# Fitting a minibinder to the aromatic face of a DUF1801 protein

The surface this binder covers is made of strands, loops and short stretches of helix, with exposed aromatic rings among polar and charged side chains. It belongs to a DUF1801 domain-containing protein from the Terrabacteria group.

Target sequence: MKERAREAKAEARAKKNREAGESDLLAKIAEMPEHDRMLATRLHEIISENAPDLWPKTWYGQPAYAIEGKSVVCFFQAASKFNTRYATLGFQHDANLDDGNMWPTAFAVTDLTPADEERIAALVRKAVS

The starting binder, a helical protein of 92 residues: EELTEEEVEREQEEIAEDLEEELRRVGLDPEYIRIIMKKFREFMKEFKIELKKGGDTPENRKEYKKDLRFFKRMTFRQALETERYERRRERR

Folding the sequences together gives this model.
Amino acid sequence: MKERAREAKAEARAKKNREAGESDLLAKIAEMPEHDRMLATRLHEIISENAPDLWPKTWYGQPAYAIEGKSVVCFFQAASKFNTRYATLGFQHDANLDDGNMWPTAFAVTDLTPADEERIAALVRKAVS
Amino acid sequence: EELTEEEVEREQEEIAEDLEEELRRVGLDPEYIRIIMKKFREFMKEFKIELKKGGDTPENRKEYKKDLRFFKRMTFRQALETERYERRRERR
């Protein structure tokens, strides 16, 4: 009874914290110019769908994703942040992307086709494996 | 243990000055440097917010410095690549 009530309370707190992190992330996306916002929104959908164990959060004011209590696995930097020609989808060292002799550490992103999206979905699933 | 506000500001300004000097050394357009440095200094305000939110511990201080240096290096590379790309487009 006491143990079950504590578990339910902890679960509710965790859900509230995850929802707060997503709300913060979505607010930052909403501040972006149209094209950056479109990319960030689509990437958020892909990451949420393919790596549900990654919690959305802000990281230095930018969208990021981490397993609860751990370092950032990946993040999005809008092209408009520093007036660059492309946005960045970056992977940090907690991303489990080792794959033979070569694997990505970041992508320059100017647009997303369905093939690009499937490639990112697969990488995100591997990053959390 | 806890950073003073002055220590944080000094460390951030040192990193910003390094970035600006590196951009000048490779010959980026001065107006683009000005834009980049304005945006980078605004970004550094997020660093202070993150430190306050997470607590100023030795572990968090070490992590925040590593991250600011990471973003400095990334910003330098992307700024250079962007200007080189724009120069190539203009030559056409």

Every structure and binding outcome here is computed, not measured. Each mutant applies one or more swaps to the baseline, the best design so far. Residues are the binder's unless marked as the target's.

## Against target F75, Y60 and F82

F70, on helix 3, rests on target F75. Is the F70->Y mutant a stronger binder than the baseline, or a weaker one?

Result: Neither; predicted binding is equivalent. Tyrosine keeps the same ring contact, and the swap is not kept.

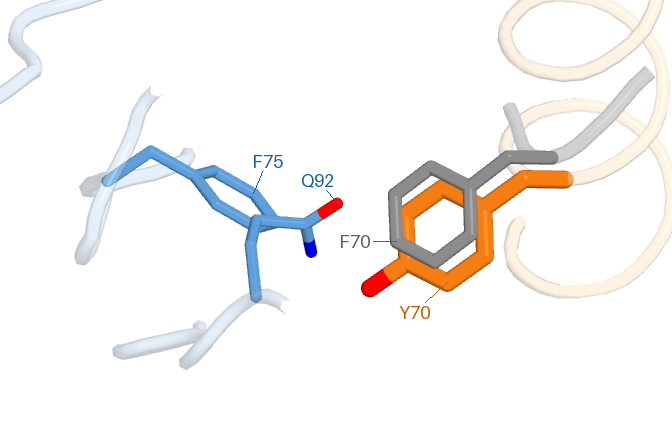
F70->Y near target F75 and Q92, with the old side chain gray, the new one orange and target residues blue. These views use one predicted model apiece and draw its polar contacts as dashes; the description keeps to bonds found in a majority of the models.

F47, on helix 2, lies against target Y60. What would you expect from F47->M?

Result: Expect roughly unchanged binding. Methionine still reaches target Y60, suggesting that a ring is optional here. The baseline stays.

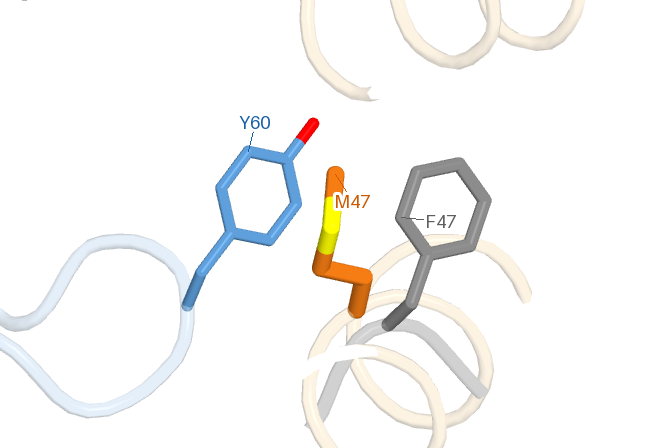
F47->M beside target Y60.

F40 touches target F82. If the baseline acquires F40->M, which way does binding move?

Result: Upward, the prediction says, and M40 joins the baseline. Methionine touches the same target residue, so the contacts don't explain the gain.

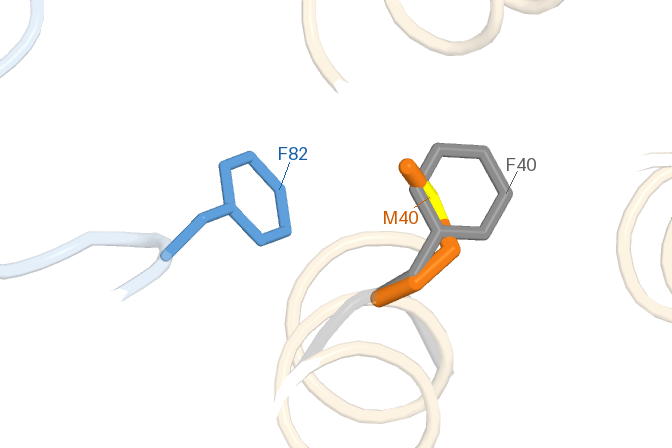
F40->M beside target F82.

## Around target W59 and Y60

F47 meets target Y60, while E50 lies against target W59 and Y60 and hydrogen-bonds to the latter's backbone. Claim: F47->W + E50->Y makes a better binder. Agree or disagree?

Result: Disagree; predicted binding is far worse. W47 has no lasting target contact, and Y50 touches only target Y60, without the hydrogen bond. The larger rings may fit poorly together, and both are dropped.

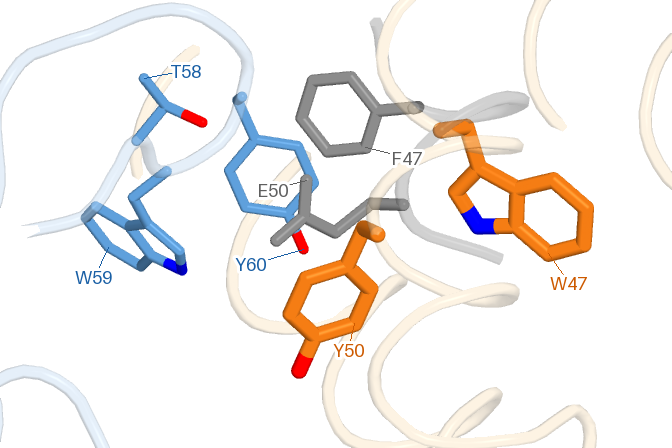
F47->W + E50->Y near target T58, W59 and Y60.

K39 contacts target S80, F82 and N83; E46 forms a salt bridge with target K28; E50 holds target W59 and Y60; and Y85 leans on target R85. Would you call K39->S + E46->I + E50->W + Y85->D stronger or weaker?

Result: Far weaker, as modelled. The binder cannot be placed reliably, so no single swap can be blamed. None is kept.

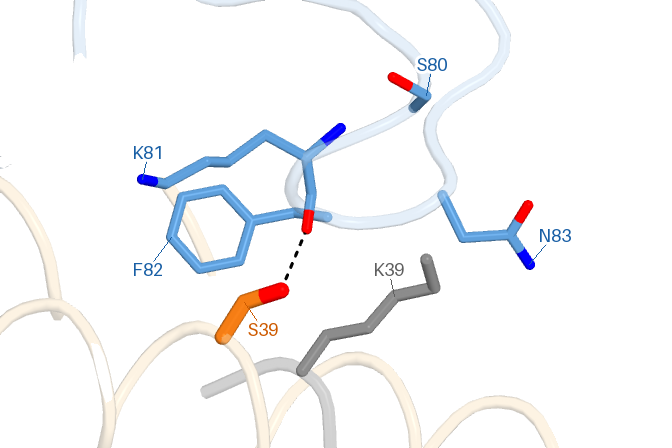
K39->S with target S80, K81, F82 and N83.

E50 still bonds to the backbone of target Y60, and F70 covers target F75. Is E50->R + F70->M positive, negative or null for affinity?

Result: Strongly negative in the prediction. R50 loses that bond and sits near target K57, where like charges probably repel. M70 trades target F75 for target W59, which may also hurt. The baseline holds.

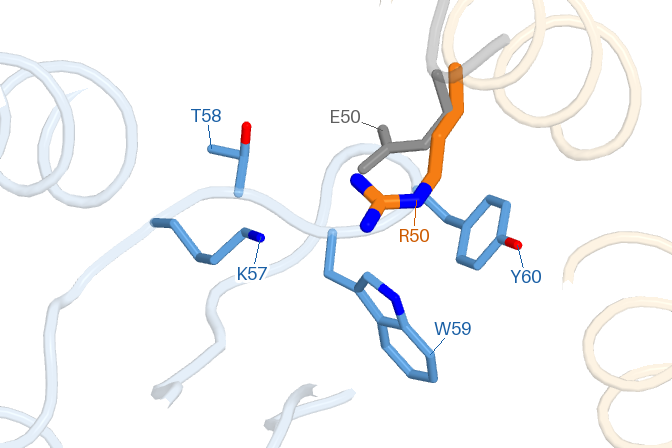
E50->R near target K57, W59 and Y60.

D67 touches and hydrogen-bonds to target Y60. Which better describes D67->L, stronger or weaker?

Result: A weaker predicted binder, so D67 stays. Leucine touches target W59 and Y60 but cannot make the hydrogen bond, and E46 loses its bridge to target K28. Greasy contact apparently fails to replace these polar links.

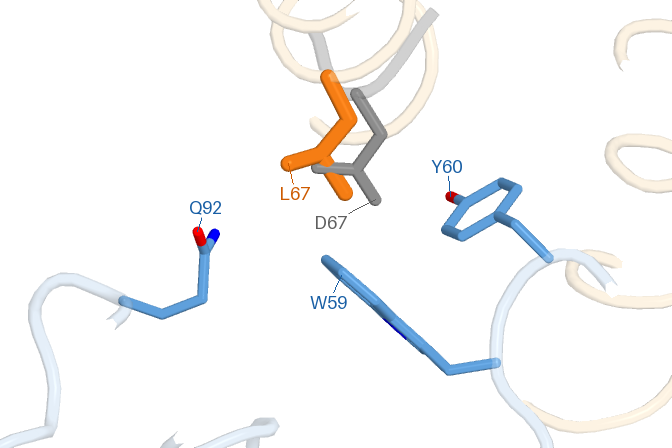
D67->L with target W59, Y60 and Q92.

## From target Y60 across to T88

F43 spans target Y60, K81 and F82, and F70 sits on target F75. What would you expect from F43->L + F70->K?

Result: Expect weaker binding. L43 no longer reaches target K81, and K70 leaves target F75 to hydrogen-bond with target Q92. Losing either ring could be the cause, and both swaps are discarded.

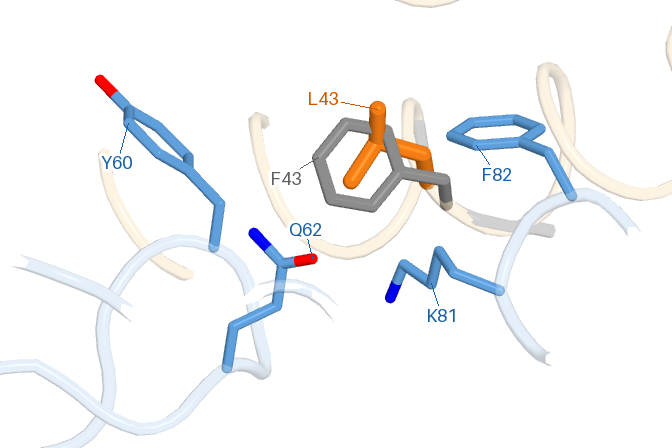
F43->L among target Y60, Q62, K81 and F82.

T75 touches target F82, while Q78 lies along target T84 and Y86 and hydrogen-bonds to target T88. Which way would T75->V + Q78->K move binding?

Result: Upward, by the computation, and both swaps carry forward. K78 keeps those contacts and adds hydrogen bonds to target Q77 and the backbone of target Y86. V75 offers target F82 a fully nonpolar neighbour. Either change could be helping.

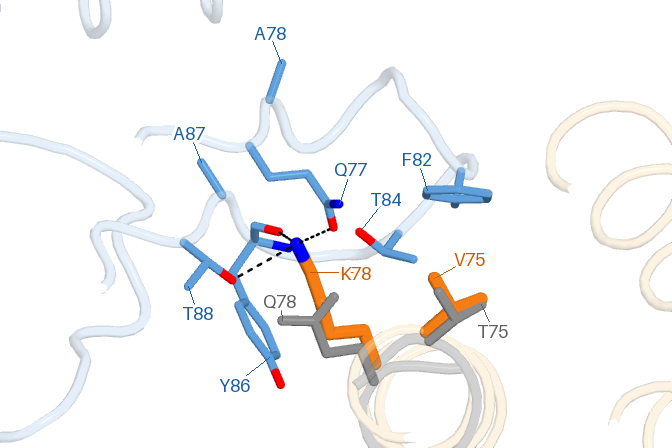
T75->V + Q78->K with target Q77, F82, T84, Y86 and T88.

K39 and M40 meet target F82, with K39 also bonding to target N83, while F47 and E50 hold target Y60. Claim: K39->Y + M40->D + F47->Y + E50->D improves on the baseline. Agree or disagree?

Result: Disagree; it is predicted to bind far worse, with no trustworthy placement. A charge at the greasy position 40 is one plausible cause among several. The mutant is set aside.

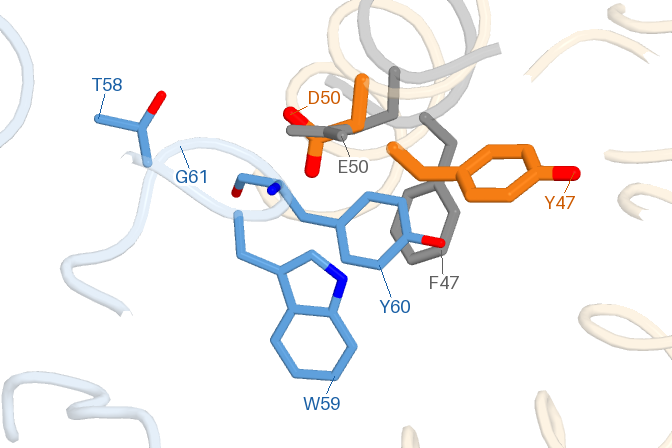
F47->Y + E50->D laid onto the earlier design's pose, near target W59, Y60 and G61.

M40 rests on target F82. Would you call the reversal M40->F stronger or weaker?

Result: Neither; modelled binding is comparable, and M40 stays. Phenylalanine also touches target F82. The contacts leave it unclear why methionine's earlier advantage doesn't show in this background.

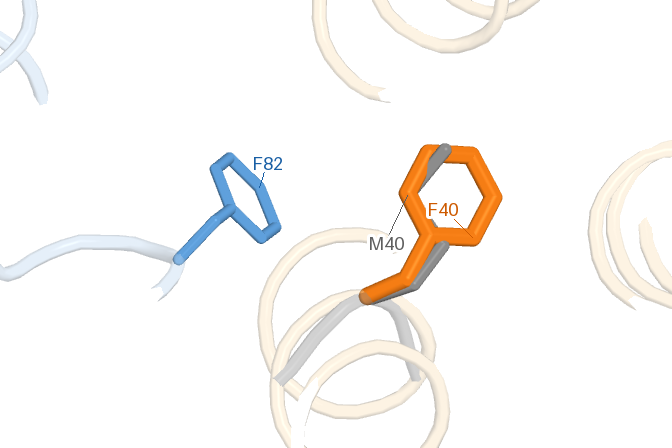
M40->F next to target F82.

Y32 bonds to the backbone of target N83, I36 touches target F82, E46 pairs with target K28, and K78 bonds to target Q77, Y86 and T88. How would you rate Y32->N + I36->W + E46->S + K78->I: positive, negative or null?

Result: Heavily negative for predicted affinity. W36 still meets target F82, but M40 no longer does, and all those polar links vanish. New hydrogen bonds elsewhere seem unable to compensate. The baseline is unchanged.

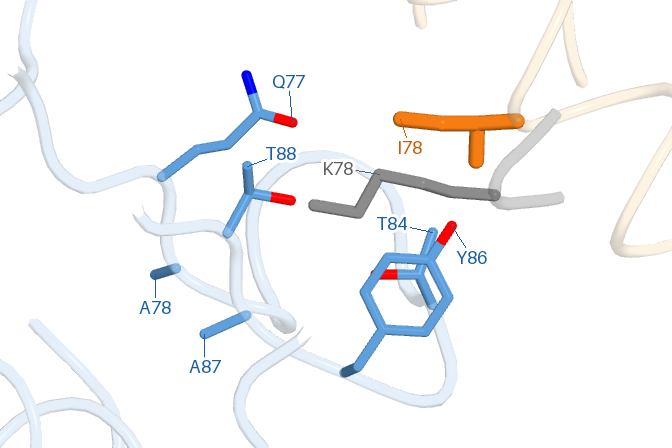
K78->I with target Q77, T84, Y86 and T88.

## The aromatic centre and its rim

I35 touches target N83, and F71 nestles among target W59, Y60, Q62 and F75. Is I35->L + F71->N a stronger binder or a weaker one?

Result: A weaker one in the model, so it is dropped. L35 keeps its contact, whereas N71 retains only target W59. The missing ring is the likelier cause, though it isn't tested alone.

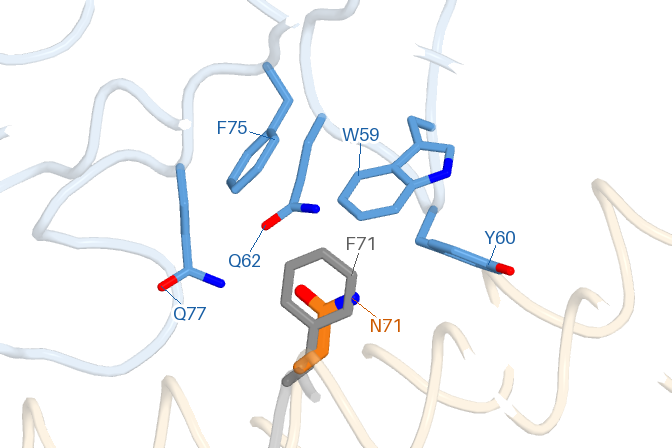
F71->N among target W59, Y60, Q62 and F75.

I36 touches target F82, F47 and E50 meet target Y60, and F70 covers target F75. What would you expect from I36->V + F47->M + E50->Q + F70->Y?

Result: Expect little change. V36 only grazes its partner, M47 and Q50 preserve their contacts, and Y70 adds a hydrogen bond to target Q92. Small gains and losses may cancel, and nothing carries forward.

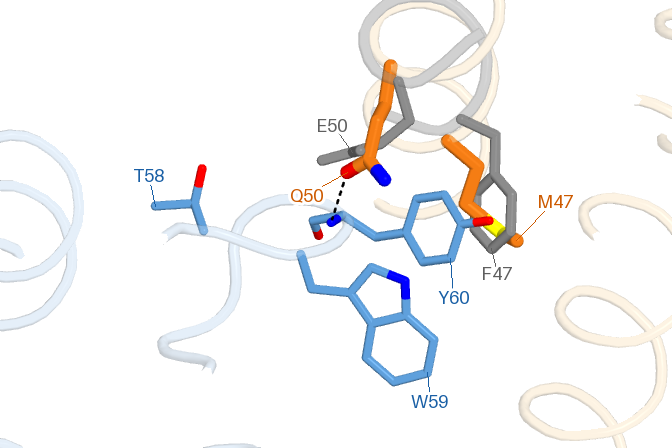
F47->M + E50->Q near target T58, W59 and Y60.

E14 and I49 make no consistent target contact, E50 bonds to the backbone of target Y60, and E81 hydrogen-bonds to target Y86. Where would E14->A + I49->A + E50->Q + E81->D take binding?

Result: Upward, as predicted, making this the baseline. Neither alanine engages the target, and Q50 keeps the backbone bond. D81 exchanges the hydrogen bond for a salt bridge with target R85, while K53 gains one with target D24. These charge pairs may help, but no swap is isolated.

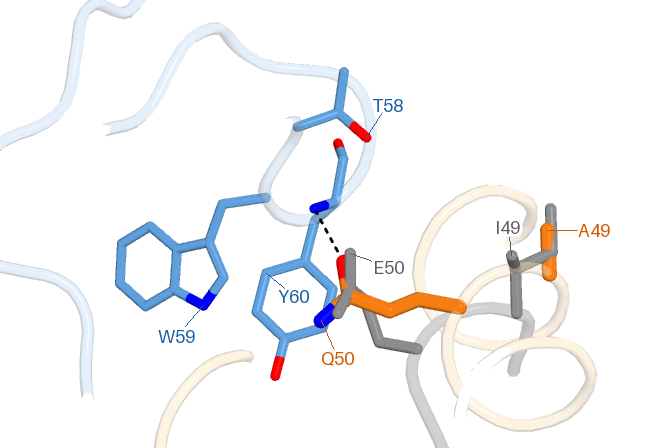
I49->A + E50->Q with target T58, W59 and Y60.

E63 just brushes target Y60, and M74 lies across target F75, Q77 and T88. Claim: E63->Q + M74->L binds better. Agree or disagree?

Result: Disagree; computed binding is about equal, so the baseline stands. Q63 remains marginal, and L74 keeps target F75 and T88, which apparently suffices. D81 switches from its salt bridge back to a hydrogen bond with target Y86.

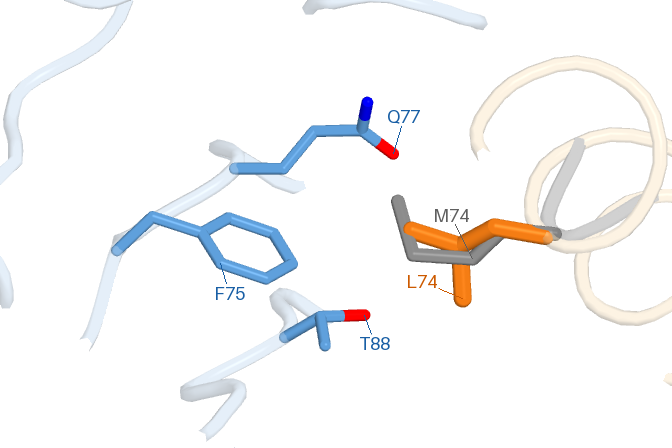
M74->L with target F75, Q77 and T88.

## The whole interface

The best design carries E14->A + F40->M + I49->A + E50->Q + T75->V + Q78->K + E81->D. It is predicted to bind far better than the start, with a confidently modelled interface.

Final sequence: EELTEEEVEREQEAIAEDLEEELRRVGLDPEYIRIIMKKMREFMKEFKAQLKKGGDTPENRKEYKKDLRFFKRMVFRKALDTERYERRRERR

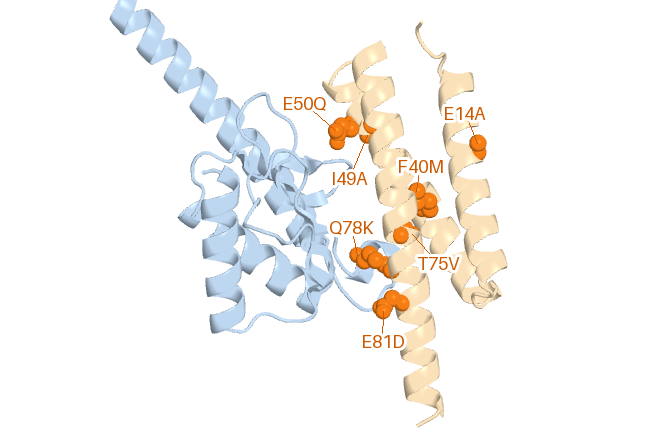
The final complex, with the target pale blue, the binder pale orange and side chains that differ from the start as orange spheres.

The predictions favor a nonpolar cover over target W59, Y60, F75 and F82. That means phenylalanine at 43 and 71, a ring at 70, and methionine or phenylalanine at 40 and 47. Position 74 accepts methionine or leucine.

Around that cover, they favor specific polar partners: D67 and a glutamine or glutamate at 50 for target Y60, and E46 for target K28. K78, introduced alongside V75, bonds to target Q77, Y86 and T88, while an acid at 81 meets target R85 or Y86.

They disfavor leucine at 67. On the less direct evidence of combined swaps, they also argue against bulky rings or a positive charge at 50, stripping the rings from 43 or 71, and removing the polar links at 46 and 78.